Fitting an antibody Fv to a Stage 0 sporulation protein A homolog

This site asks a binder to cover greasy side chains while satisfying the acids, lysines and amides around them, since a polar group buried without a partner costs energy. It spans helices, a strand and loops of a Stage 0 sporulation protein A homolog from Bacillota. All structures and outcomes here are computed, so any effect on binding is a prediction rather than a measurement.

Target: MNSEKKSQLKKILVVDDEDIIRDLMGEILTLLGYEPILCGSPVDSIQLYLERHDEISLIFIDMIMPEISGRQLFDEFMKIDPTKKVIVLSGYSMEHETQKLLEDGVSAFVQKPVSIKELSKIISENIG

Starting Fv: VH: EVKLEESGGGLVQPGGSMKLSCVASRFKFRFINMNWVRQSPEKGLEWVAQIRYEAQDYATHYAESVKGRFTISRDDSKSSVYLQMNNLRAEDTGIYYCTGNKGNNWGQGTLVTVSA VL: DIVMTQAAPSVPVTPGESVSISCRSSKSVLNSDGFNMLYWFLQRPGQSPQLLIYRASDRDSGVPDRFSGSGSGTAFTLRISRVEAEDVGVYYCMQDLEGRWTFGAGTKLELK

Numbering runs sequentially along each chain, not by an antibody scheme. Binder residues are marked HC (heavy chain) or LC (light chain), and unmarked residues are the target's. Each round builds on the best design so far.

Round 1, HC Y53F + LC D96E + LC E98W, scores far below the start. In CDR-H2, HC Y53 lies against F109 and hydrogen-bonds to E118 and the Q111 backbone. In CDR-L3, LC D96 hydrogen-bonds to Y92, which LC E98 only grazes. Losing the tyrosine hydroxyl may matter, but the variant has no reliable pose to inspect.

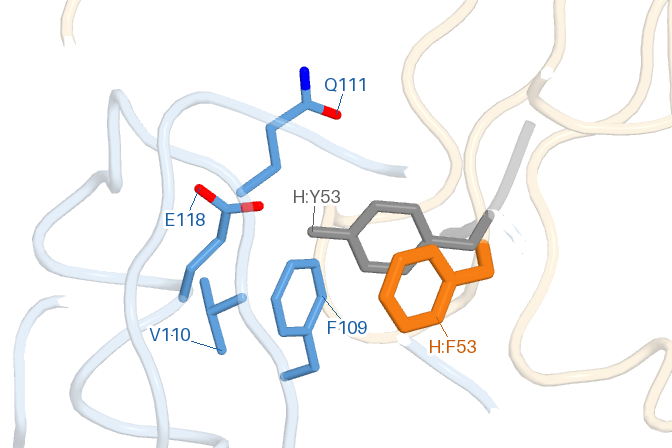
HC Y53F near F109, Q111 and E118, with the old side chain gray, the new one orange and target residues blue. Each close-up shows one of several predicted models, with close polar atoms joined by dashes; some don't hold up in repeat predictions, and the text doesn't count them.

Round 2 tries HC Y53Q + LC N31A, and the modelled interface deteriorates sharply. Glutamine offers F109 no ring, and alanine in CDR-L1 cannot make the side-chain hydrogen bond that asparagine offers S93. With the pose again uncertain, either could be responsible.

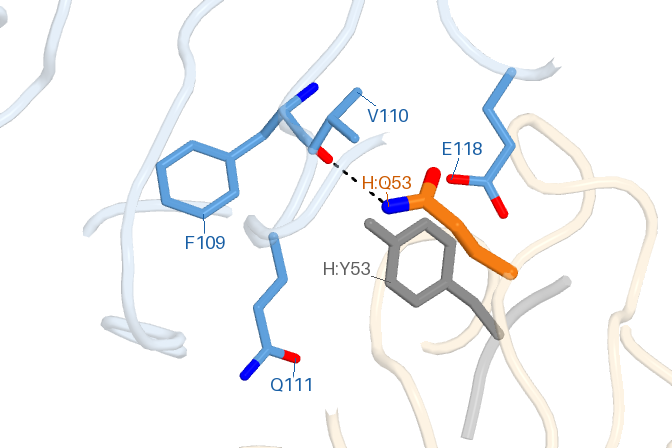
HC Y53Q beside F109, Q111 and E118.

Round 3, HC R30K + HC N105W + LC F35Y, also scores far below the start. Beforehand, HC R30 (CDR-H1) forms a salt bridge with E125, HC N105 (CDR-H3) hydrogen-bonds to Q99, and LC F35 (CDR-L1) rests on S93 and M94. Tryptophan may crowd a small polar spot, though no dependable pose shows it.

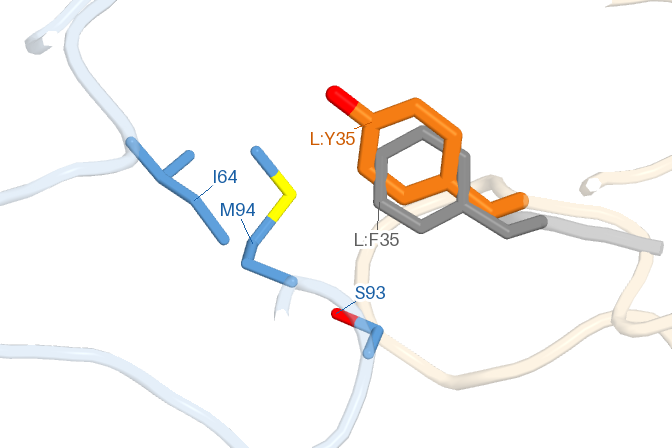
LC F35Y with I64, S93 and M94.

In round 4, HC Q56D + HC K102N + LC Y54I, the modelled interface improves. HC D56 (CDR-H2) hydrogen-bonds to Q111, which the glutamine only brushed. HC N102 (CDR-H3) gives up the lysine's contacts with Y92 and E95 and bonds to the H96 backbone, while HC R52 takes over the E95 salt bridge. Framework LC I54 covers H96 as the tyrosine did. The new polar pairings may outweigh some lost contact with Q99 and M94. All three swaps carry forward.

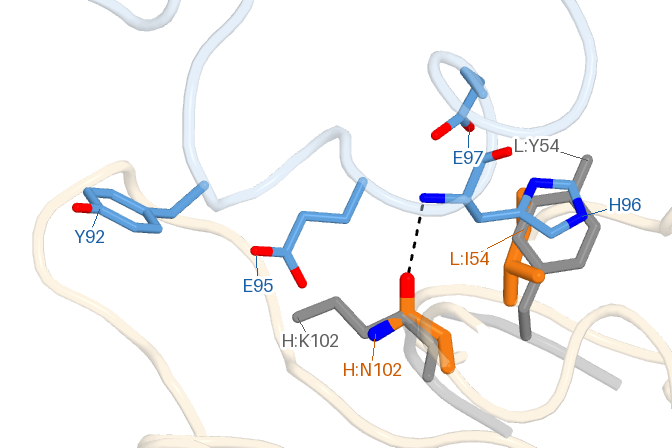
HC K102N + LC Y54I around Y92, E95 and H96.

Round 5, HC N101R + LC D60T, scores far below that new best. HC N101 (CDR-H3) nestles against E95 and Q99, hydrogen-bonding to the E95 backbone, and LC D60 (CDR-L2) bonds to H96. Arginine looks suited to an acidic neighbor but may be too long here. The model cannot place this variant confidently.

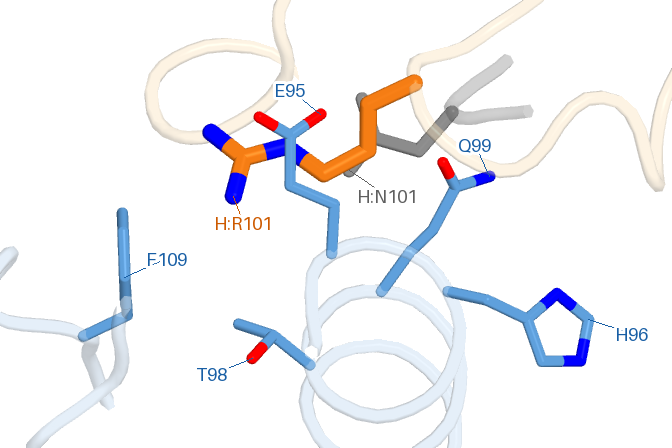
HC N101R among E95, H96 and Q99.

With HC N101L + HC N105Q in round 6, the modelled interface deteriorates badly. Leucine is close to asparagine in size but has no side-chain hydrogen bonding, and glutamine lengthens a side chain that already reaches Q99. These are only plausible costs, since no trustworthy pose emerges.

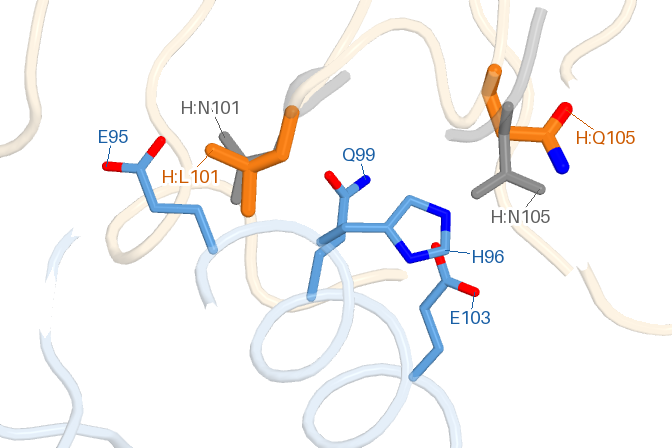
HC N101L + HC N105Q alongside E95, Q99 and E103.

Round 7, HC F31Y + HC N104L, scores about level with the best design so far. HC F31 (CDR-H1) sits in a hydrophobic patch of L102, A108, F109 and I122, and tyrosine keeps all but I122. HC L104 (CDR-H3) still touches H96, Q99 and K100 but drops the asparagine's bond to the H96 backbone. Both swaps may be tolerated, or their effects may cancel. Neither is kept.

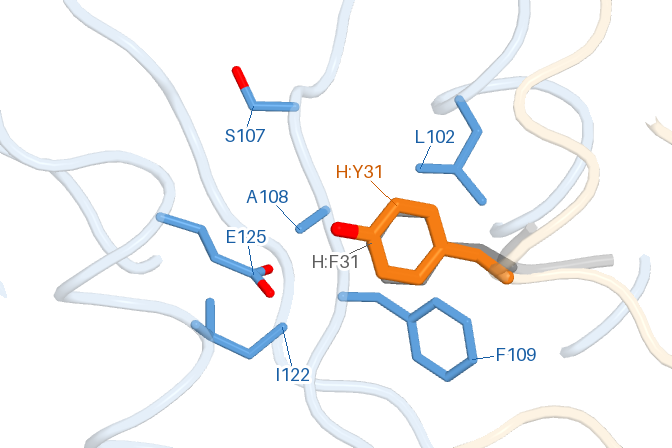
HC F31Y with L102, A108, F109 and I122.

Round 8, HC N33Q + LC F35Y, scores above the best design so far. HC Q33 (CDR-H1) preserves the hydrogen bond to E95, and LC Y35 lies on I64 and S93 as the phenylalanine did. The gains appear elsewhere: HC Y53 adds a hydrogen bond to Q111, and HC D56 settles against Y92, suggesting a small repositioning. Both swaps stay, so LC F35Y is acceptable in this setting despite round 3.

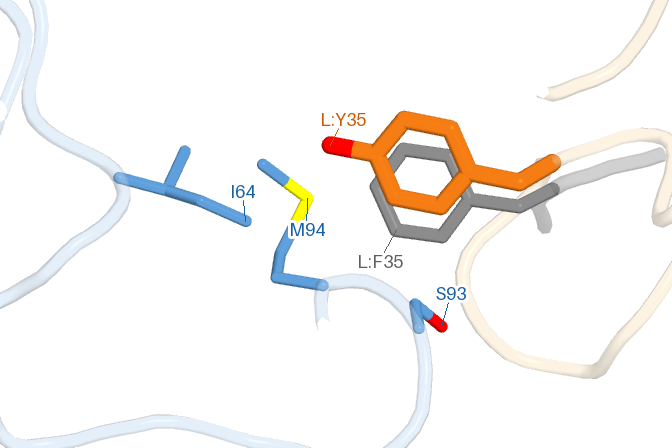
LC F35Y next to I64, S93 and M94.

Round 9 makes HC F27H + HC F31L + HC I32T, all in CDR-H1, and the modelled interface deteriorates greatly. HC H27 loses the phenylalanine's faint touch on E103, and HC L31 misses I122. HC T32 adds a hydrogen bond to Q99, but HC N101 loses its bonds to E95 and Q99. A new salt bridge from HC R26 to E103 evidently does not compensate.

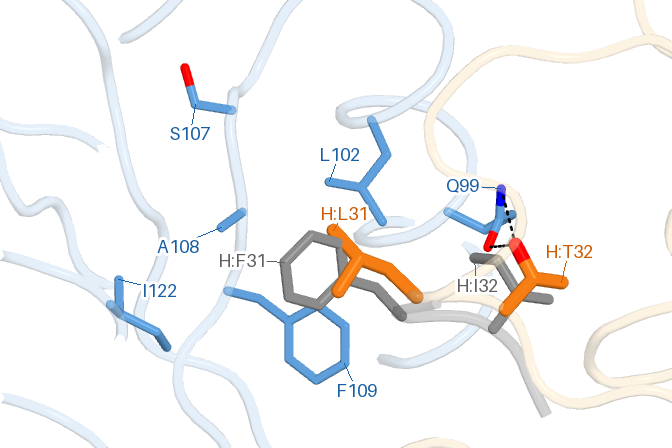
HC F31L + HC I32T near Q99, L102, F109 and I122.

Round 10, HC R52N + HC N101E + HC N102D, scores far below the best design so far. Asparagine in CDR-H2 abandons the arginine's salt bridge to E95 and its contact with Y92. Both new acids sit near E95 without the backbone bonds their predecessors made, and HC Q33 releases E95 too. Charge repulsion is a likely contributor.

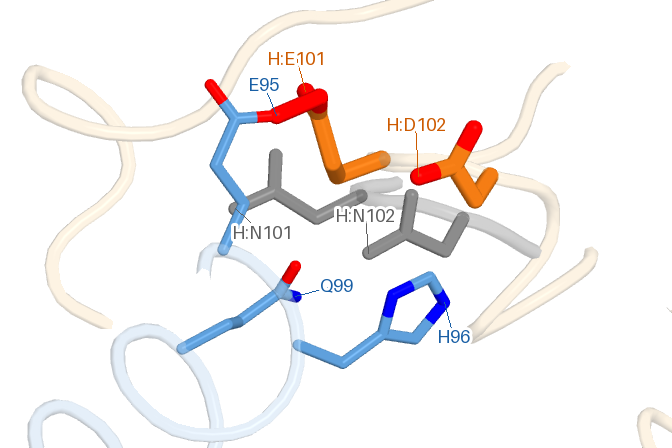
HC N101E + HC N102D beside E95, H96 and Q99.

In round 11, HC N101K + LC S61K, the modelled interface deteriorates steeply. HC K101 forms no salt bridge with E95, and its backbone bonds to H96 in place of Q99, while HC N102 and HC N104 lose their bonds to H96. In CDR-L2, LC K61 loses the serine's light contact with K100. Acidic, basic and greasy replacements at HC 101 have all scored poorly, hinting that asparagine's compact amide matters, although none was tested alone.

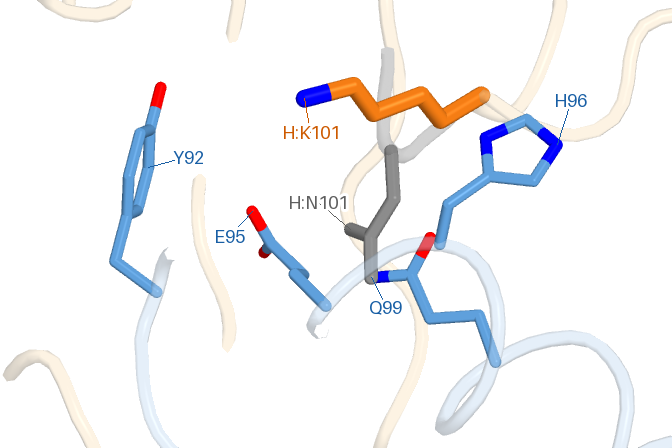
HC N101K with E95, H96 and Q99.

Round 12, HC F27L + HC N104L, scores above the best design so far. HC L27 reaches Q99, whereas the phenylalanine only skimmed E103. HC L104 trades hydrogen bonds to H96 for nonpolar cover over H96, Q99 and K100, and HC N101 now bonds to Q99 through its side chain. Leucine plausibly suits the carbon-rich stems of these helix residues. Since HC N104L also appeared in level round 7, its own share is unclear. Both swaps carry forward.

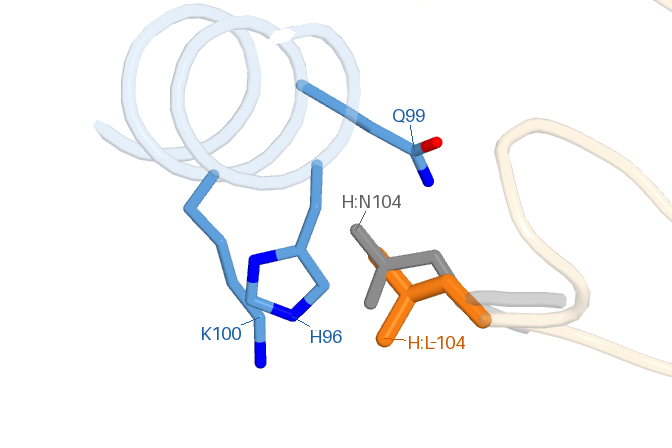
HC N104L against H96, Q99 and K100.

Round 13, HC L27T + HC F31A + HC R52K, scores far below that design. HC T27 leaves Q99, and HC A31 touches only F109, leaving the hydrophobic patch mostly bare. HC K52 keeps a positive charge yet loses the E95 salt bridge, perhaps for lack of arginine's reach. The bridge from HC R30 to E125 goes as well.

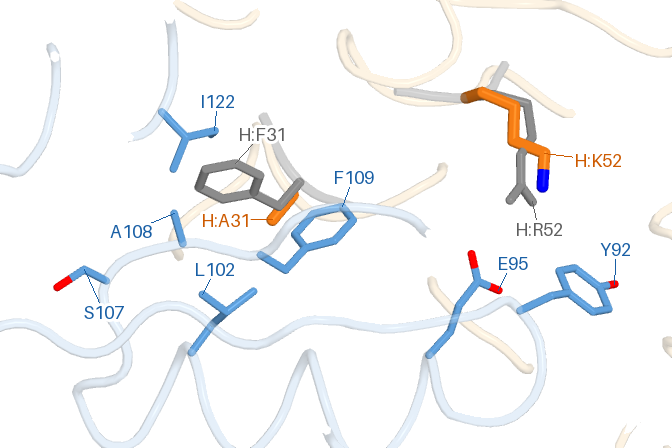
HC F31A + HC R52K with Y92, E95, L102, F109 and I122.

Round 14 tries HC F31L + LC S61Y, and the modelled interface deteriorates severely. Leucine again misses I122, and LC Y61 forfeits the hydrogen bond the serine now makes to K100. HC Y31 also missed I122 without an overall penalty, so that contact alone seems an insufficient explanation. An aromatic ring may fill the patch better.

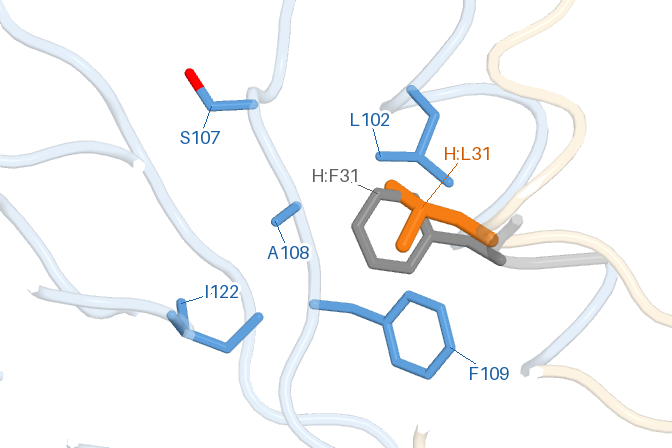
HC F31L among L102, A108, F109 and I122.

Round 15, HC F31K + HC D56Y + HC N105S, scores far below the best design so far. It puts a charge where the phenylalanine meets the hydrophobic patch and replaces side chains that hydrogen-bond to Q111 and Q99. Burying lysine is probably costly, but the pose is too uncertain to confirm it.

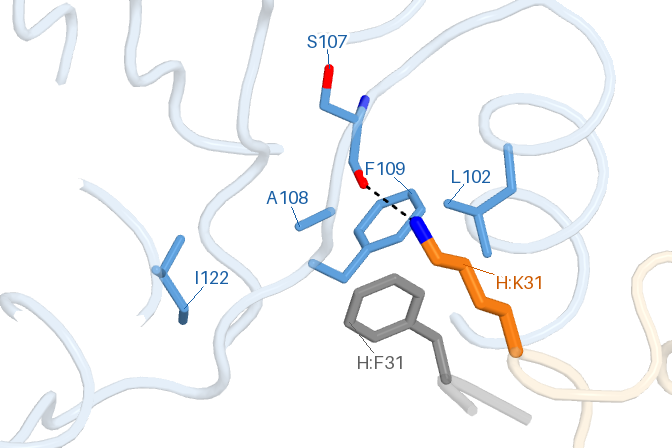
HC F31K beside L102, A108, F109 and I122.

The overall best comes from round 12 and combines HC F27L + HC N33Q + HC Q56D + HC K102N + HC N104L + LC F35Y + LC Y54I. It scores far above the start, with a confidently predicted interface.

Final Fv: VH: EVKLEESGGGLVQPGGSMKLSCVASRLKFRFIQMNWVRQSPEKGLEWVAQIRYEADDYATHYAESVKGRFTISRDDSKSSVYLQMNNLRAEDTGIYYCTGNNGLNWGQGTLVTVSA VL: DIVMTQAAPSVPVTPGESVSISCRSSKSVLNSDGYNMLYWFLQRPGQSPQLLIIRASDRDSGVPDRFSGSGSGTAFTLRISRVEAEDVGVYYCMQDLEGRWTFGAGTKLELK

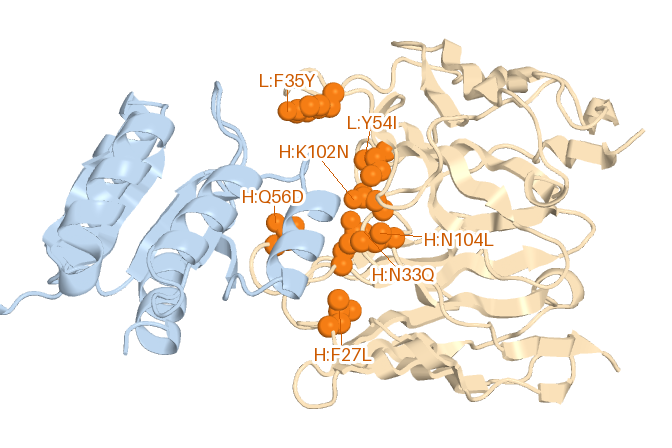
The final complex, with the target pale blue, the binder pale orange and side chains that differ from the start as orange spheres.

Because swaps always came in groups, preferences at single positions remain inferences. The predictions favor an aromatic ring at HC 31 over L102, A108, F109 and I122, and tyrosine at HC 53 for both packing on F109 and hydrogen bonding. Around E95 they favor arginine at HC 52 and glutamine at HC 33. Along the helix from E95 to Q99 they favor small amides at HC 101, 102 and 105, flanked by aliphatic side chains at HC 27, HC 104 and LC 54.

The favored design also keeps polar partners around the rim: HC D56 for Q111, HC R30 for E125, HC E54 for K121, LC R55 for E97, LC D60 and LC S61 for K100, LC N31 for S93 and LC D96 for Y92. The predictions argue against adding acids beside E95, replacing the asparagine at HC 101, and putting a small, aliphatic or charged side chain at HC 31.